Designing an antibody against an archaeal adenylyltransferase

A phenylalanine on a loop, ringed by antibody side chains, marks this site on an archaeal protein adenylyltransferase. Helices beside it supply aromatic and charged residues. All structures and binding effects here are computed, not measured in a laboratory.

Target: MELSKEEIIKTLEKHRSYLHSCGLRSISLFGSFASGDFSRKSDIDFLVEFQEGRGLFRDTTNVKEFLEKLFDRRIDIVKPTLIRDELKSDILEGKRYEAKI

Starting antibody Fv: VH: EVQLVQSGAEVKKPGSSVKVSCKASGYTSPPPLIHWVRQAPGQSLEWIGYIMTLINLTDYNQKFKNRATLTVDNPTNTAYMELSSLRSEDTAFYYCVNFGDPPSYWGQGTLVTVSS VL: DIQLTQSPSTLSASVGDRVTITCRASESLLQGGINQLTWFQQKPGKAPKLLMYAADKLQSGVPSRFSGSGSGTEFTLTISSLQPDDFATYYCQQFLKTPLSFGQGTKVEVK

H: and L: mark the binder's heavy and light chains, each numbered sequentially; unprefixed residues, like that phenylalanine, F57, are the target's. Each mutant is built from and compared with the reference, the best design so far.

1. Problem: Suppose we introduce H:M52K in CDR-H2. What happens to binding? Solution: Predicted binding decreases. The methionine lies against Y18, E65 and F66, while the mutant cannot be placed reliably on the target. A charged tip probably suits this largely aromatic patch poorly, even with E65 nearby.

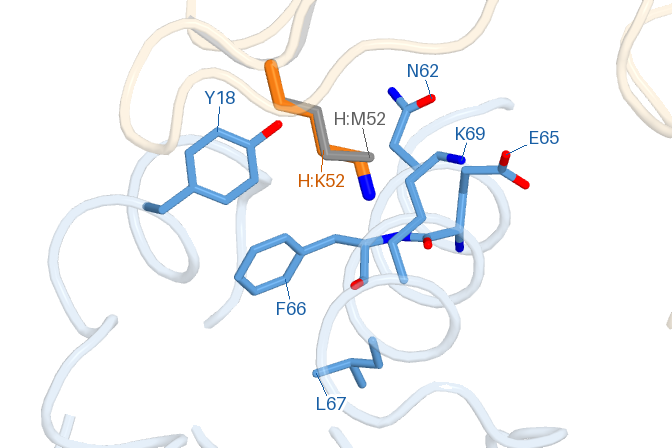
H:M52K overlaid on the earlier pose near Y18, E65 and F66, with the old side chain gray, the new orange and target residues blue. Throughout, dashed lines are the polar contacts of just the one model drawn; a bond that most other predictions lack is treated as absent in the text.

2. Problem: What is the binding outcome of H:P32S in CDR-H1? Solution: A predicted reduction. Proline rests on Y18 and S21, and its backbone hydrogen-bonds to Y18. With serine, no dependable binding arrangement emerges, perhaps because the ring supplies both nonpolar surface and loop stiffness.

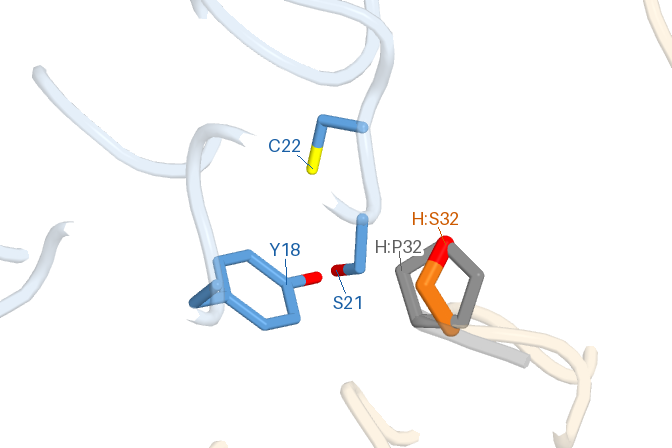
H:P32S with Y18, S21 and C22.

3. Problem: Does H:L33R in CDR-H1 strengthen, weaken or preserve binding? Solution: It strengthens it, by this estimate. Leucine simply leans on N62. Arginine keeps that contact, hydrogen-bonds to the N62 backbone and forms a salt bridge with E65, apparently outweighing repulsion from nearby R58. This mutant becomes the reference.

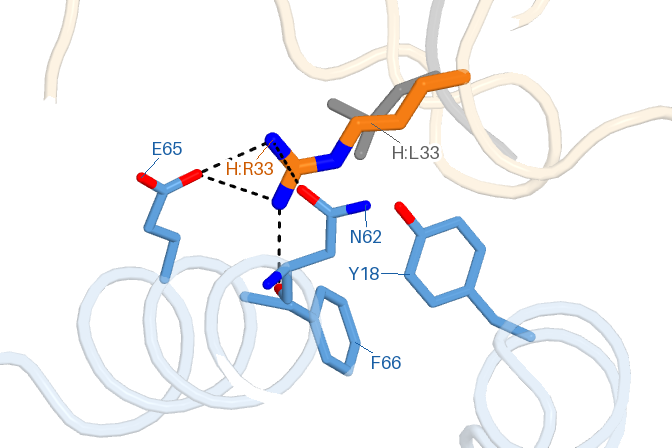
H:L33R with Y18, N62, E65 and F66.

4. Problem: What would you expect from H:P30S in CDR-H1 together with L:L96N in CDR-L3? Solution: Expect weaker binding. Proline and serine alike only graze S21, while asparagine loses leucine's faint contacts with R58, T61 and E65. Neither mutation can be blamed individually, and both are dropped.

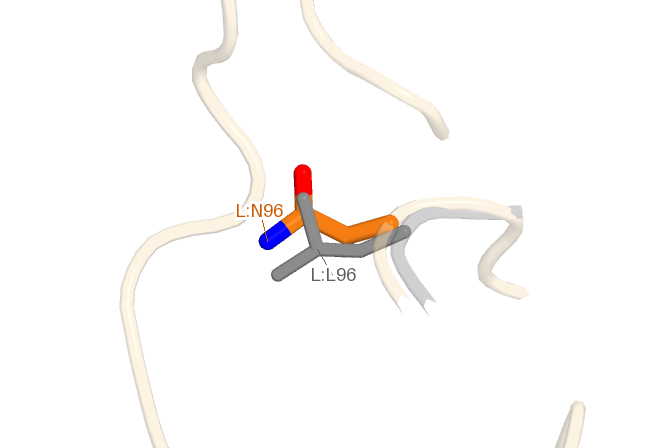
L:L96N, with no target residue close enough to draw.

5. Problem: Does H:Y50N in CDR-H2 deserve priority? Solution: No; predicted binding falls. Tyrosine brushes E65 and K69 in the reference, but asparagine makes no lasting contact. H:P103 gains contact with F57, yet H:R33 loses its hold on N62, suggesting that the ring helps position its neighbours.

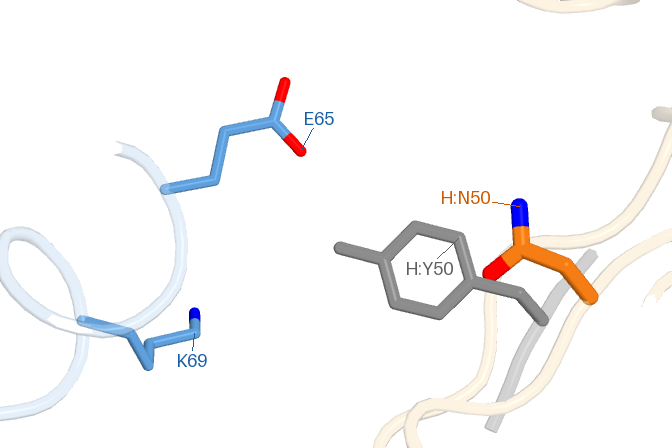
H:Y50N with E65 and K69.

6. Problem: Suppose we introduce H:I55V in CDR-H2. What happens? Solution: Predicted binding increases. Isoleucine touches F66, whereas the smaller valine meets both Y18 and F66, and H:L57 now reaches F66 too. Less bulk may let the loop settle against these rings. Although H:D101 loses its hydrogen bond to G55, this becomes the reference.

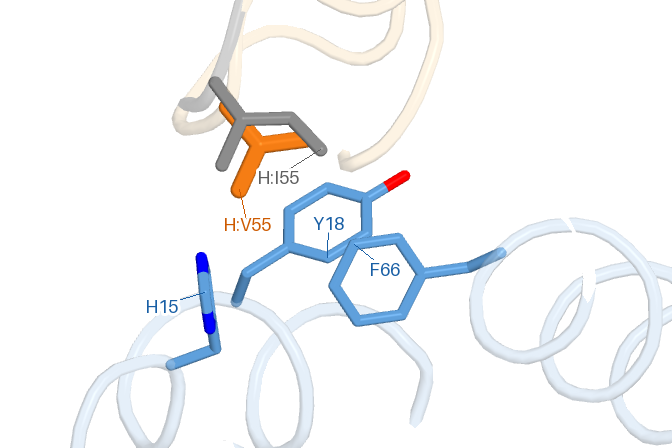
H:I55V with H15, Y18 and F66.

7. Problem: What is the outcome of H:D59E in CDR-H2 with L:T38Q in CDR-L1? Solution: No meaningful predicted shift. The longer glutamate turns a glancing contact with K69 into a salt bridge, and glutamine sits against F57 as threonine does. H:D101 also gains contacts with G55 and R58. These additions bring no clear benefit, so the reference stays.

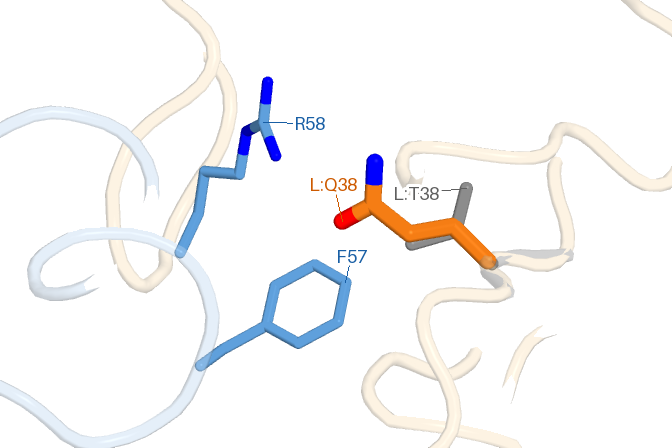
L:T38Q with F57 and R58.

8. Problem: Does H:P30D in CDR-H1 strengthen, weaken or preserve binding? Solution: It weakens it, by this estimate. Both residues merely skim S21, so contacts do not explain the loss. Proline may help shape the loop, which would also fit the earlier serine mutant.

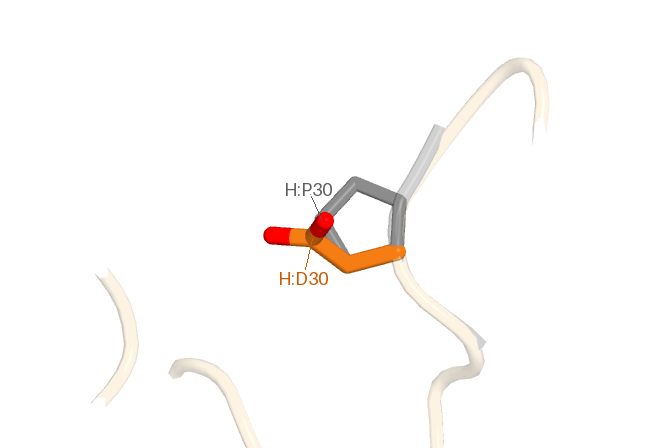
H:P30D, with no target residue close enough to draw.

9. Problem: What would you expect from the framework mutation L:Y53G? Solution: Weaker binding, most likely. Tyrosine presses against F57, which glycine hardly reaches. L:T38 also loses contact with F57, and L:Q36 loses its hydrogen bond to that residue's backbone. Removing the ring seems to open the pocket around F57, a cost that new CDR-H3 contacts with G55 and R58 do not repay.

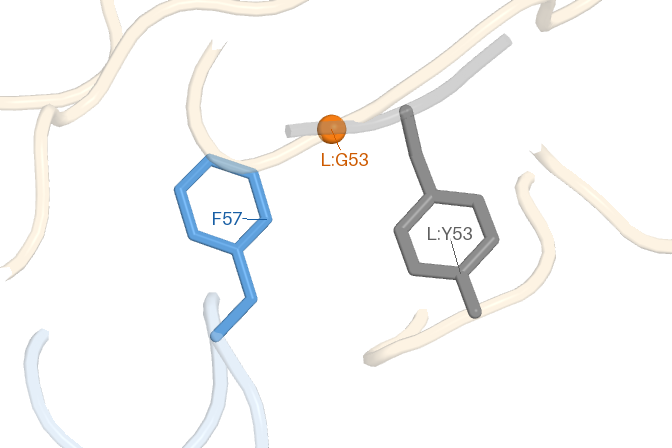
L:Y53G with F57.

10. Problem: Should H:L57R in CDR-H2 with H:F99Y in CDR-H3 get priority? Solution: No; predicted binding falls. Leucine covers F66 and K69, while arginine leaves F66 and only grazes K69 and L70. Tyrosine meets R58 more fully than phenylalanine does. Lost nonpolar contact is a plausible cause, but the pair cannot be separated.

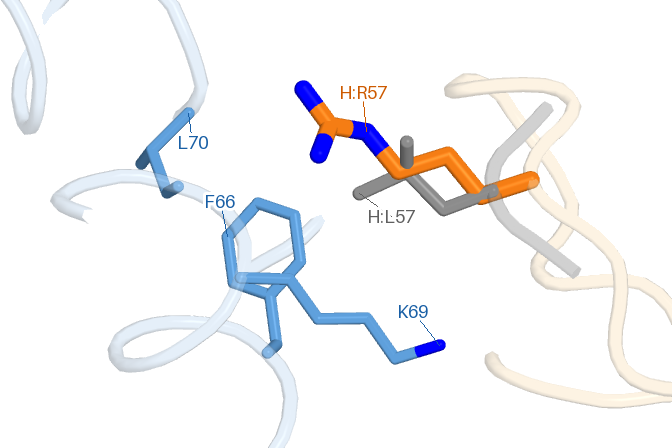
H:L57R with F66, K69 and L70.

11. Problem: Suppose we introduce L:G32Q in CDR-L1. What happens? Solution: Predicted binding stays put. Glycine has no persistent contact; glutamine hydrogen-bonds to the backbone of I77, on a strand, while H:L54 loses touch with S17. The changes may offset each other, and the reference stands.

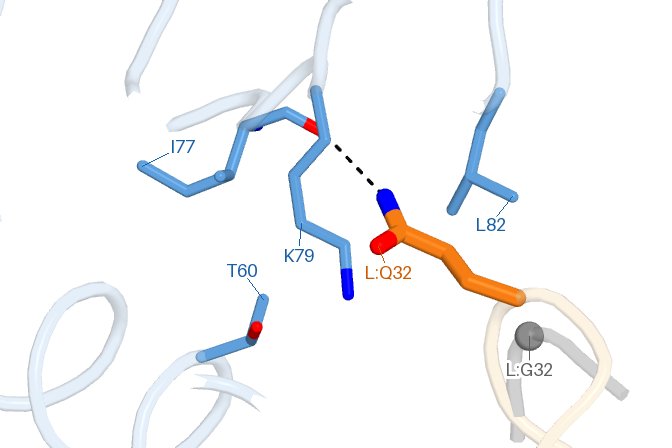
L:G32Q with T60, I77, K79 and L82.

12. Problem: What is the binding outcome of H:D101K in CDR-H3? Solution: A large predicted reduction. Aspartate hydrogen-bonds to the backbone from L56 through D59, despite sharing D59's charge. With lysine, the model finds no trustworthy complex. A short carboxylate can accept bonds from backbone amides, which a long, positive side chain cannot, and that probably matters more than matching D59.

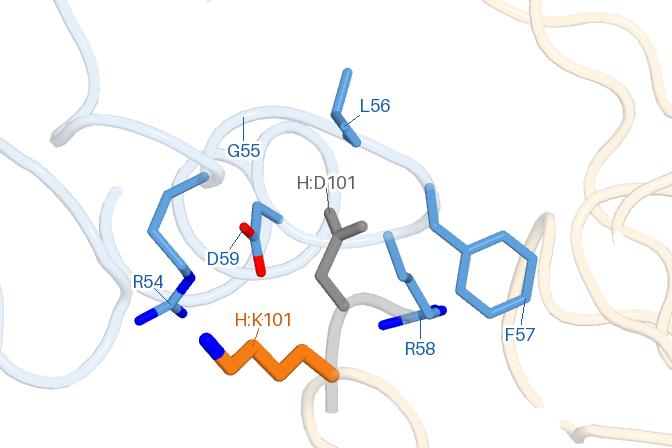
H:D101K with the target stretch from R54 to D59.

13. Problem: Does H:D101W with L:F95H in CDR-L3 strengthen, weaken or preserve binding? Solution: It weakens it greatly, by this estimate. In the reference, aspartate grips the target backbone and phenylalanine lies against R58; the mutant has no reliable placement. Given the lysine result, losing aspartate could be enough, though histidine's share is unknown.

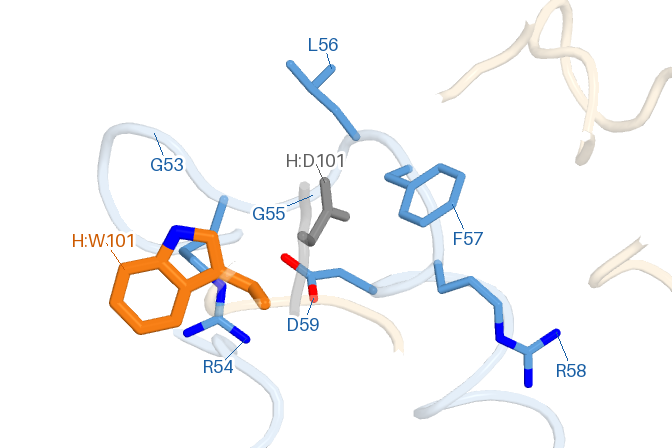
H:D101W with the target stretch from G53 to D59.

14. Problem: What would you expect from L:Q31Y in CDR-L1 with L:L100Y in CDR-L3? Solution: Expect stronger binding. L:Y31 trades glutamine's hydrogen bond to T61 for contact across T60, T61 and K64, plus a bond to the I77 backbone. L:Y100 hydrogen-bonds to E65, where leucine has no regular partner. Elsewhere, H:D59 gains a salt bridge with K69, while contacts with S17, C22 and the D59 backbone lapse. Tyrosine's reach and hydroxyl probably help, but credit belongs to the pair, which enters the reference.

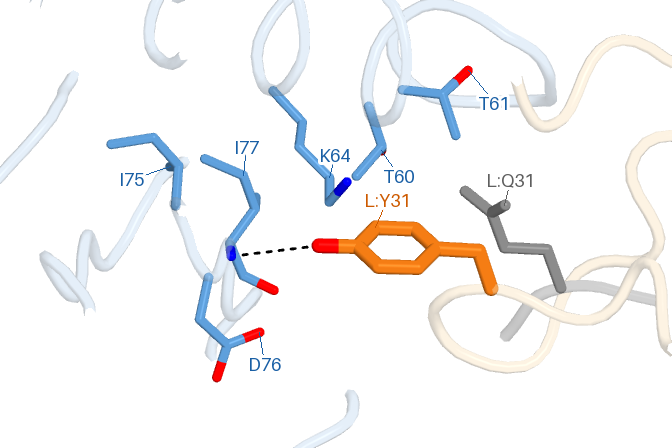
L:Q31Y with T60, T61, K64 and I77.

15. Problem: Does L:I34V in CDR-L1 deserve priority? Solution: Not particularly; predicted binding is about the same. Isoleucine brushes L56, F57 and K79, and valine only F57. Such light contacts apparently contribute little, and the reference is kept.

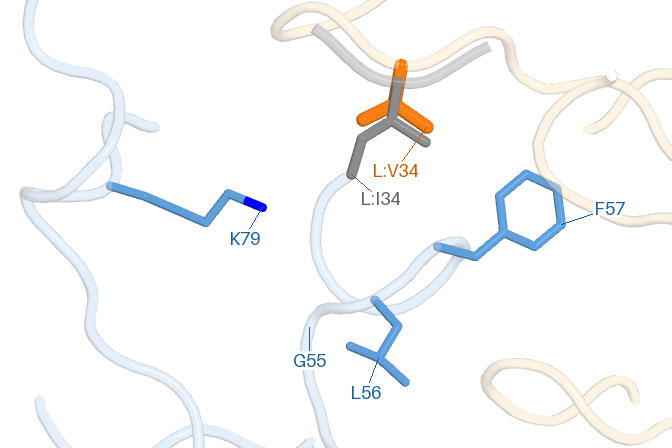
L:I34V with L56, F57 and K79.

The best design carries H:L33R, H:I55V, L:Q31Y and L:L100Y. Its interface is modelled with confidence, and its predicted binding is far better than the start's.

Final sequence: VH: EVQLVQSGAEVKKPGSSVKVSCKASGYTSPPPRIHWVRQAPGQSLEWIGYIMTLVNLTDYNQKFKNRATLTVDNPTNTAYMELSSLRSEDTAFYYCVNFGDPPSYWGQGTLVTVSS VL: DIQLTQSPSTLSASVGDRVTITCRASESLLYGGINQLTWFQQKPGKAPKLLMYAADKLQSGVPSRFSGSGSGTEFTLTISSLQPDDFATYYCQQFLKTPYSFGQGTKVEVK

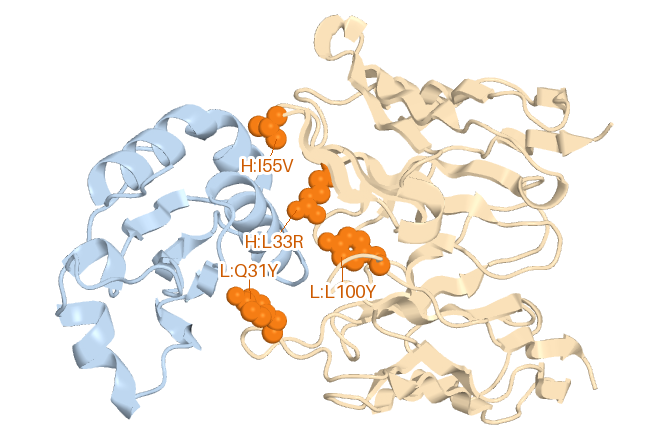
The final complex, target pale blue and binder pale orange, with side chains that differ from the start as orange spheres.

What does this target want? The predictions favor aspartate at H:101 against the backbone from G55 to R58, and an enclosure for F57 that includes aromatic L:Y53. Around Y18 and F66 they favor nonpolar side chains: H:P32, H:M52, compact H:V55 and probably H:L57. Along the helix bearing E65, they favor long side chains with polar tips: H:R33, H:Y50 and, tested only together, L:Y31 and L:Y100.

They argue against replacing H:D101 with a positive or bulky residue, putting lysine at H:52, stripping the rings from H:Y50 or L:Y53, and giving up the prolines at H:30 and H:32. An added hydrogen bond or salt bridge does not by itself guarantee better predicted binding.